# A minibinder for nuclear receptor 2C2-associated protein

The starting design is a 94-residue minibinder that lays two strands and several loops across a loop-rich surface of its target, nuclear receptor 2C2-associated protein-like isoform X1 from Thoracicalcarea. All structures and binding effects described here are computed, not measured.

Target sequence, possibly a single domain: MVISILPDARITVSSVLNRDVKQFGSKYLTDGDEETCWNSHQGSPQYICARLAAPRRPTELQLQFQGGFAGGDCWLEAGDAPDQLRRLHAFYPENVNRLQTFPVDCPEPVTHVKVVFNTSTDFFGRVVVYKFDLLADESPKTAADDPAT

Starting binder: GLIPVTVDIYDENSPGKPRRPLITYRLAYDPETGDVRQVGEPSVRDPDVLEIPEGLEDEVIAIAREALAALGPGASPEEIARLEHIGVRLDIDQ

A model of the two together, with the target as the first chain:
């Protein structure tokens, strides 16, 4: 059983189209509303950063793009501080509108995860994301209290 | 260099202010030549239930050209950037 680890997480993004956080901001990635989205500015790379409320070992990544604005040449990074991220592995989204799920191989609990969209299916490098989630195995209290196990 | 112009198509018959477009066209504007053309295939939110109407591409390009012409030749980059997301409500074949 996997559960979301993003409740109480702090989510940031690389850029927001026209800096209009009210219409296109990062809050729409996790608000549960399928009609709202994060729109990046043009250019590559684009990324999402999650600072988790507690150390966790993510096992799944969920992303829903708008077709035409999907990430390409993508990878995950993780670590214990924003300046201590290490590359985990690549993942390969399809250029479609449906929710996509990717396995995550994170060998130890982390507090920070970065999802990198190094390219985009958009000519101008933009990405549009309606949903972002990170999930982990349902865990007893020991995982939350013991980041090493 | 080329400037993105995105045209989002909404169903005019939807109540309220829709936030997720039915169809999205991705265009490029060349300020040196004035050319506007499509870059990539349009995306369709629900391709199983909606086919893109014939002639919509030409209508979308015309809308983009009119919006760019309304800015005039001295438009600032910021004014042009507001065209990166044009919303249009159309009566799409339901």
């Amino acid at each position: 059983m996997v559960i979301s680890i993003l409740p109480d997480a702090r989510i940031t993004v690389s850029s927001v189209l026209n800096r209009d956080v009210k219409q296109f901001g990062s809050k729409y990635l996790t608000d549960g509303d399928e009609e709202t989205c994060w729109n990046s500015h043009q250019g590559s790379p684009q990324y999402i950063c999650a600072r988790l409320a507690a150390p966790r070992r993510p096992t799944e990544l969920q992303l829903q793009f708008q077709g035409g604005f999907a990430g390409g040449d993508c990878w995950l990074e993780a670590g214990d501080a924003p300046d201590q991220l290490r590359r985990l592995h690549a993942f390969y989204p399809e250029n479609v509108n449906r929710l996509q799920t990717f396995p995550v191989d994170c060998p130890e609990p982390v507090t920070h995860v970065k999802v990198v969209f190094n390219t985009s299916t958009d000519f101008f490098g933009r990405v549009v994301v309606y949903k972002f989630d990170l999930l982990a195995d349902e865990s007893p209290k020991t995982a939350a209290d013991d980041p090493a196990t | 260099g080329l400037i993105p112009v995105t045209v989002d198509i909404y169903d005019e018959n939807s109540p309220g202010k829709p936030r997720r477009p039915l169809i999205t066209y991705r265009l490029a504007y060349d300020p040196e030549t004035g050319d506007v053309r499509q870059v990539g295939e349009p995306s369709v939110r629900d391709p199983d239930v909606l086919e893109i109407p014939e002639g919509l591409e030409d209508e979308v390009i015309a809308i983009a050209r009119e919006a760019l012409a309304a800015l005039g030749p001295g438009a600032s980059p910021e004014e042009i950037a507001r065209l990166e997301h044009i919303g249009v409500r159309l009566d799409i074949d339901q």

The binder's Leu2, Pro4, Ala28 and Val39 gather around target Phe123 and Phe124. Binder Arg26 and Ser43 hydrogen-bond to the target backbone at Gly68 and Gly67, while binder Arg19 and Arg20 lie against target Glu35. Each mutant is built on, and compared with, the best binder so far, called the current lead.

## The helices and the periphery

What happens with D35E and E84Q together? Binder Asp35, in the third strand, has no lasting target contact, while Glu84, in the second helix, rests on target Leu17.

Result: Predicted affinity falls sharply, and the starting design remains the current lead. The mutant has no reliable pose, so contacts cannot explain the loss.

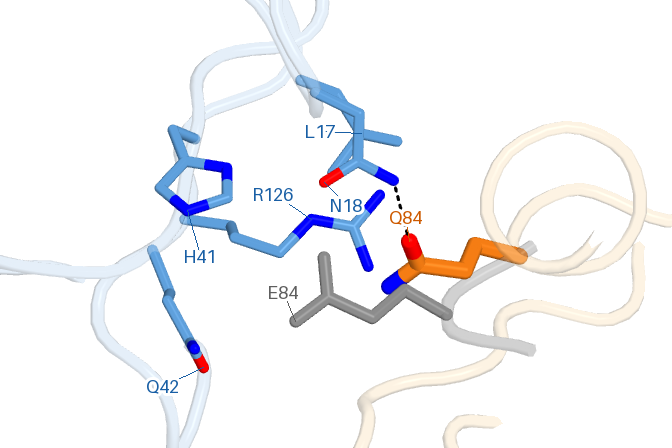
E84Q, with the old side chain gray, the new one orange, and target residues including Leu17, Gln42 and Arg126 blue. Dashes in these pictures mark polar contacts in a single prediction; the text counts only contacts that most of the models share.

What if D35E is paired with K17P? Like Asp35, the binder's loop residue Lys17 makes no steady contact.

Result: This mutant ranks higher and becomes the current lead. Neither new residue engages the target, but the backbone of binder Glu84 gains a hydrogen bond to target Arg126. Proline may stiffen its loop, though neither mutation can be credited alone.

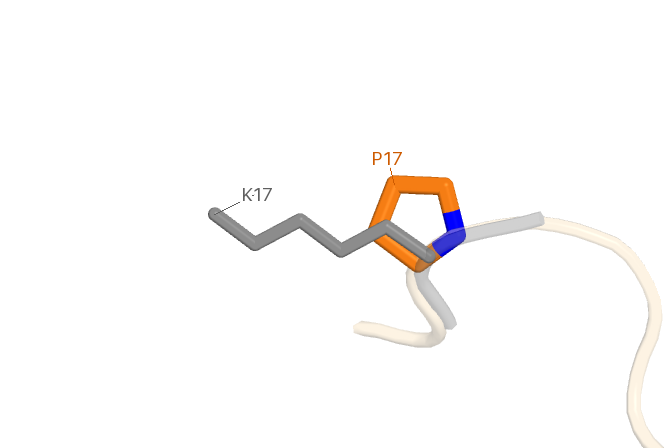
K17P, with no target residue near enough to draw.

How do L68I and E84Q fare? Binder Leu68, in the first helix, has no stable target contact. Glu84 now touches target Leu17, hydrogen-bonds to target Gln42 and forms a salt bridge with target Arg126.

Result: Predicted affinity rises, and both mutations carry forward. Ile68 stays out of contact. Gln84 loses the salt bridge and the Gln42 bond but keeps its packing and backbone bond, so the contacts offer no clear reason for the gain. Both mutations of the first mutant are now in the current lead, suggesting that their effects depend on context.

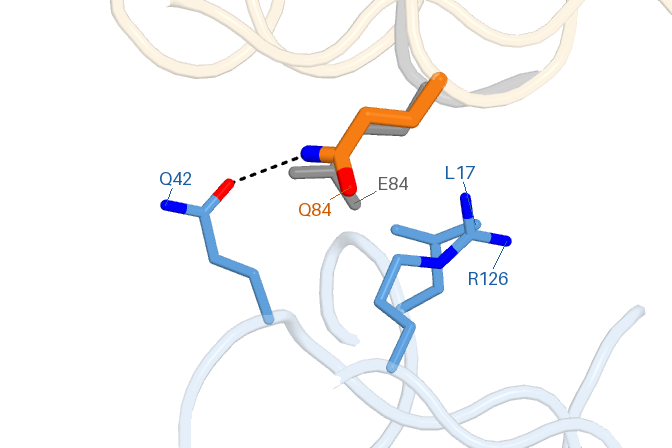
E84Q beside target Leu17, Gln42 and Arg126.

## The phenylalanine patches

What does L2F do? Leu2, in the binder's opening loop, lies against target Phe123 and Phe124.

Result: The mutant is predicted to bind far worse and is dropped. Phe2 retains only the Phe124 contact, perhaps because a rigid ring fits the pair less well than branched leucine.

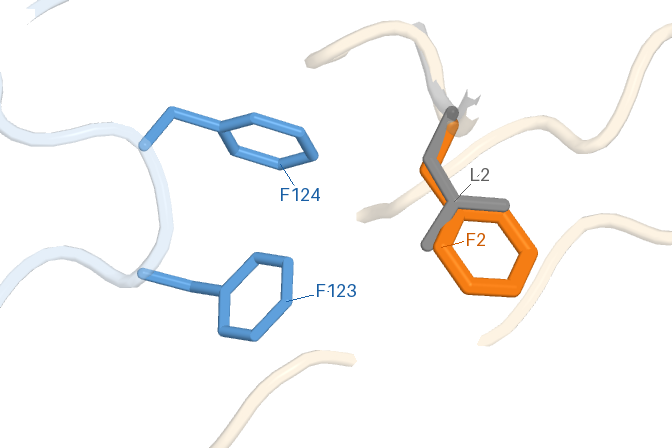
L2F beside target Phe123 and Phe124.

What about R26W, in the second strand? Binder Arg26 lies over target Gly68 and Phe69 and hydrogen-bonds to the Gly68 backbone.

Result: A large predicted loss leaves the current lead in place. No dependable pose emerges. Bulky tryptophan probably cannot reproduce arginine's flexible reach to the backbone.

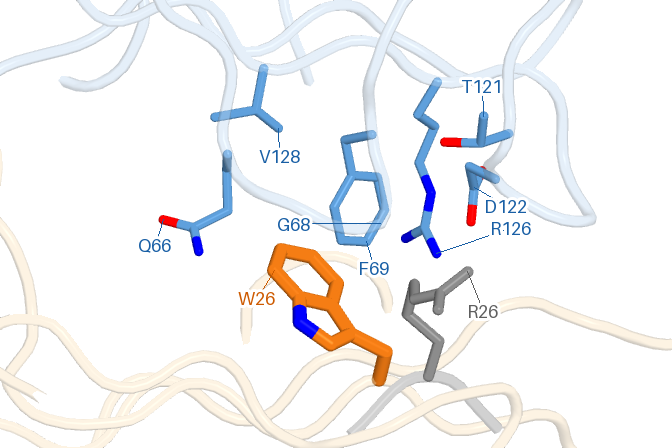
R26W among target residues including Gly68, Phe69, Thr121 and Asp122.

And R26N, which puts a short polar side chain at that same contact with target Gly68 and Phe69?

Result: It ranks far lower, so Arg26 stays. Asn26 touches target Phe69 and hydrogen-bonds to target Arg126, but both it and binder Ser43 lose their bonds to Gly68. New contacts from binder residues 17 to 19 do not compensate. Asparagine is likely too short.

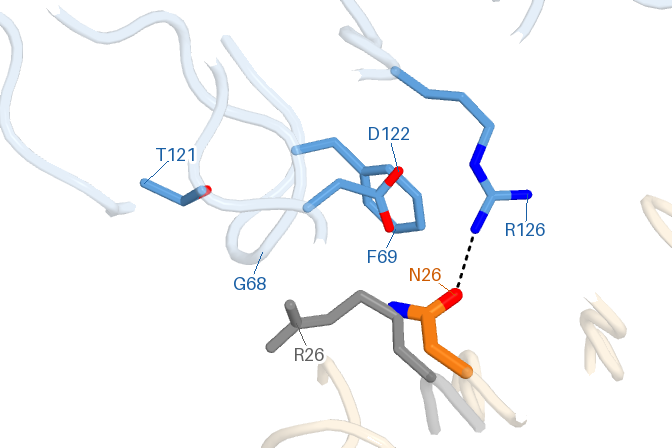
R26N near target Gly68, Phe69 and Arg126.

## The flanking loops

What follows from N13D? Asn13 sits in the loop after the binder's first strand, with no persistent target contact.

Result: Predicted affinity increases greatly, making this the current lead. Asp13 also stays off the target, but binder Pro17 now meets target Gln23 and Phe24, and binder Pro18 meets target Tyr28. Binder Ser43 and Gln84 give up some contacts. The new charge may act indirectly, favoring a loop shape that presents the prolines to the target.

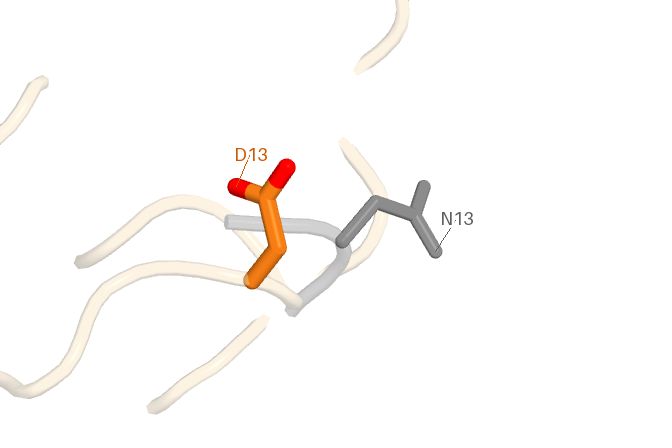
N13D, with the old binder laid onto the new pose and no target residue near enough to draw.

How does S43E compare? Binder loop residue Ser43 hydrogen-bonds to the backbone of target Gly67.

Result: Predicted affinity decreases steeply, and serine is kept. The mutant cannot be placed with confidence. Glutamate is longer and lacks serine's hydroxyl donor, which may rule out such a close approach to the backbone.

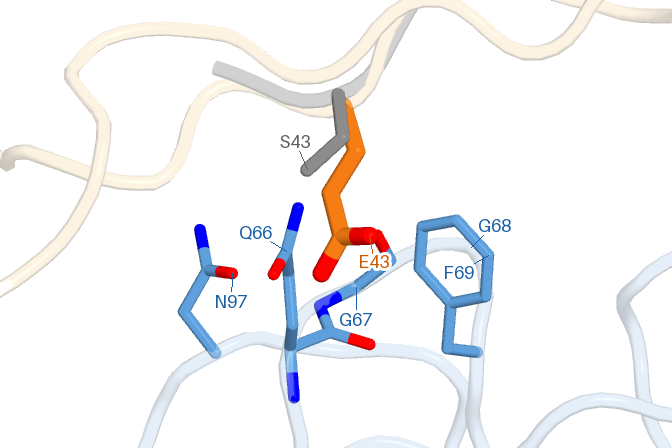
S43E laid onto the earlier design's pose, near target Gly67, Gly68 and Asn97.

What comes of the loop mutations E41A and H85N? Binder Glu41 has no regular target partner, while His85 leans on target Phe24.

Result: The pair is predicted to bind worse and is set aside. Ala41 makes no contact, and Asn85 still touches Phe24. Binder Arg45 gains a salt bridge to target Glu35, but binder Pro18 loses its backbone bond to target Cys37, and binder Gln84 leaves target Gln42. A shift in seating may be responsible.

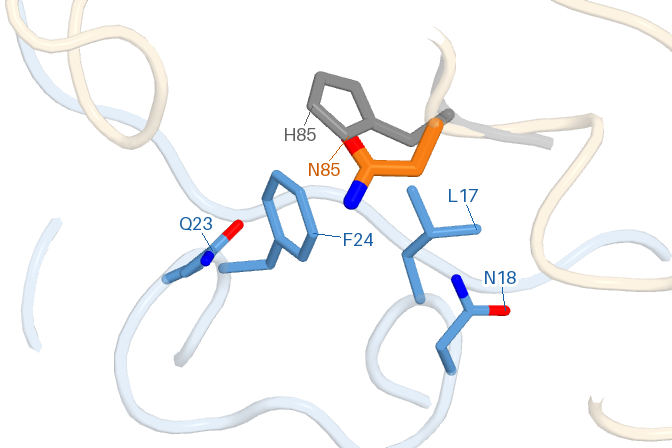
H85N near target Leu17, Asn18, Gln23 and Phe24.

## The arginines and their surroundings

What if R26N comes with Q84Y? Binder Arg26 now bonds to the backbones of target Gly68 and Thr121, while Gln84 contacts target Leu17, His41, Gln42 and Arg126.

Result: The mutant ranks far below the current lead and has no trustworthy pose. R26N was already costly alone, so tyrosine's share is unknown.

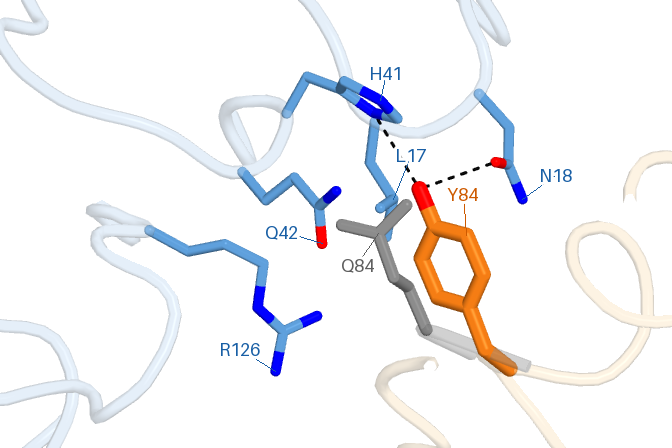
Q84Y near target Leu17, His41, Gln42 and Arg126.

How do R20G and R26E play out? Binder loop residue Arg20 touches target Tyr130 and holds target Glu35 through packing, a salt bridge and a backbone bond. Arg26 bridges target Gly68 and Thr121.

Result: The predicted loss is large, and neither is kept. No convincing pose forms. Glycine removes the salt bridge partner, and glutamate cannot donate hydrogen bonds to backbone carbonyls, so either could contribute.

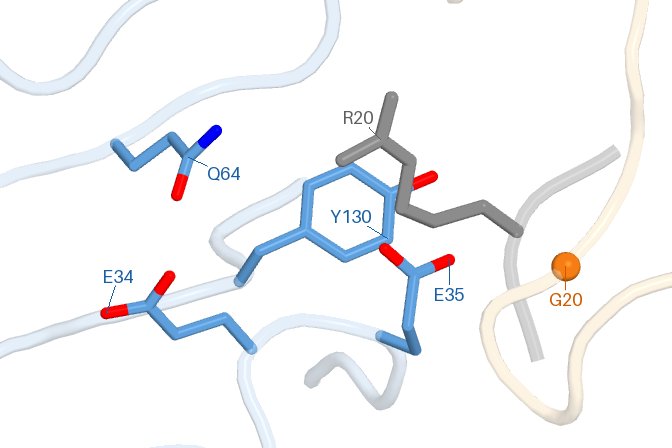
R20G laid onto the earlier design's pose, near target Glu35 and Tyr130.

What is the effect of P17Y with S43V? Binder Pro17 sits against target Gln23 and Phe24, and Ser43 bonds to target Gly67.

Result: Predicted affinity falls a long way, leaving the current lead unchanged. The pose is uncertain. Losing proline's rigidity or serine's hydroxyl could each matter.

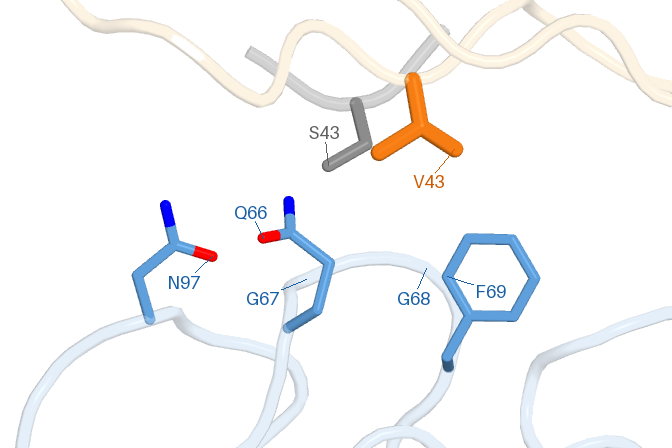
S43V near target Gly67, Gly68 and Asn97.

What does R20T do alone? It replaces the binder arginine that pairs with target Glu35 and touches target Tyr130.

Result: This mutant is predicted to bind much worse and is discarded. Thr20 keeps the backbone bond and packing, even adding target Thr36, but the salt bridge disappears, as does binder Pro18's bond to target Cys37. Binder Arg26 trades its bond to target Thr121 for a salt bridge with target Asp122. Arg20's charge and reach probably help anchor the loop.

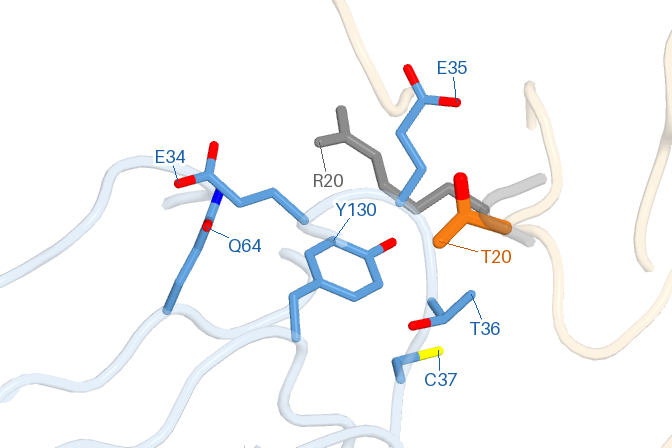
R20T beside target Glu35, Thr36, Cys37 and Tyr130.

What about P4H and R26H? Binder Pro4, in the first strand, nestles against target Gln42 and Phe124, while Arg26 contacts target Gly68, Phe69 and Thr121.

Result: The pair ranks far lower and is not adopted. It has no well-defined pose. Histidine may lack the reach needed at position 26, but P4H cannot be judged separately.

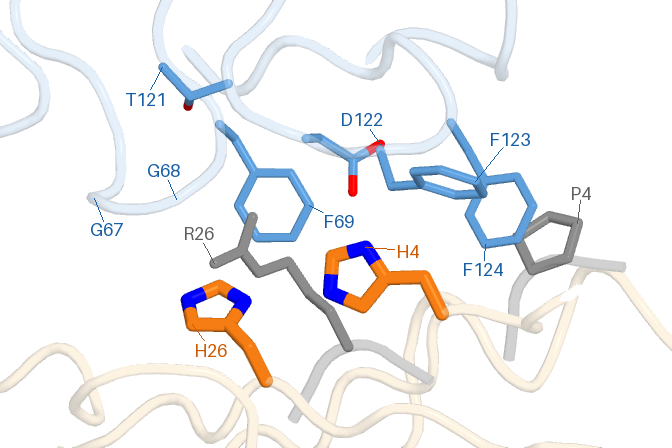
R26H and P4H near target Gly68, Phe69, Thr121 and Phe124.

How does R20A with H85R fare? Binder Arg20 engages target Glu35 and Tyr130, and His85 touches target Phe24.

Result: Predicted affinity decreases greatly, so the current lead stands. Arg85 still meets Phe24, but Ala20 keeps only Tyr130, and binder Pro17 and Pro18 lose contacts with target Phe24, Tyr28 and Cys37. This fits an anchoring role for Arg20, although H85R may contribute.

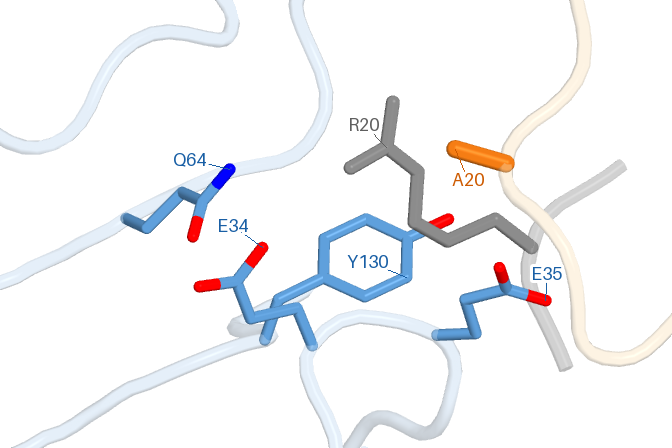
R20A near target Glu35 and Tyr130.

What happens with the loop mutations V39R and R45L? Binder Val39 rests on target Phe123, and Arg45's backbone hydrogen-bonds to target Asn97.

Result: There is a large predicted loss, and neither carries forward. Arg39 still touches Phe123, but Leu45 only grazes Asn97. The binder's second helix gains contacts while Pro17 and Pro18 lose packing, which suggests that the binder tilts.

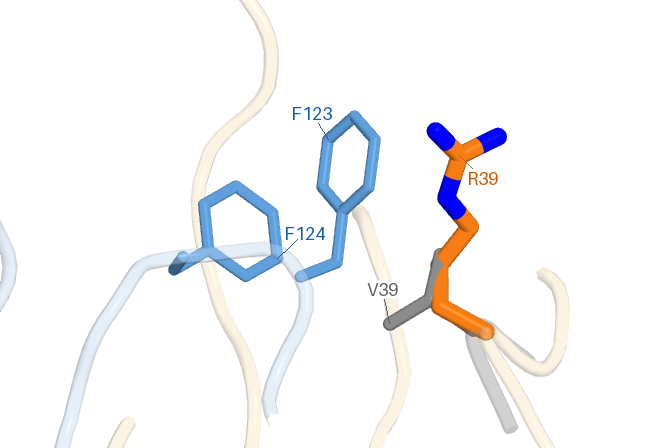
V39R beside target Phe123 and Phe124.

## The whole interface

The best design overall carries N13D, K17P, D35E, L68I and E84Q. It is predicted to bind far better than the start, with a confidently modelled interface.

Final binder: GLIPVTVDIYDEDSPGPPRRPLITYRLAYDPETGEVRQVGEPSVRDPDVLEIPEGLEDEVIAIAREAIAALGPGASPEEIARLQHIGVRLDIDQ

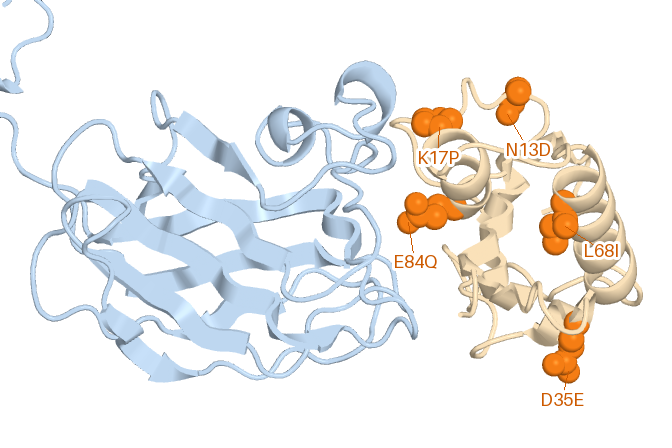
The final complex, with the target pale blue, the binder pale orange and side chains that differ from the start as orange spheres.

The predictions favor arginine at two binder positions: 26, reaching the target backbone at Gly68 and Thr121, and 20, pairing with target Glu35. They also favor leucine at 2 against target Phe123 and Phe124, and a small hydrogen-bond donor, serine, at 43. Aspartate at 13 gives the clearest single predicted gain, apparently by helping binder Pro17 and Pro18 settle onto target Phe24 and Tyr28. Binder Pro4, Val39, Arg45, Gln84 and His85 add further contacts, though they, like position 17, are tested only in paired mutations.

The changes to avoid, on these predictions, are replacing Arg20 or Arg26, putting phenylalanine at 2 or glutamate at 43, and anything that draws the binder's Pro17 and Pro18 away from the target.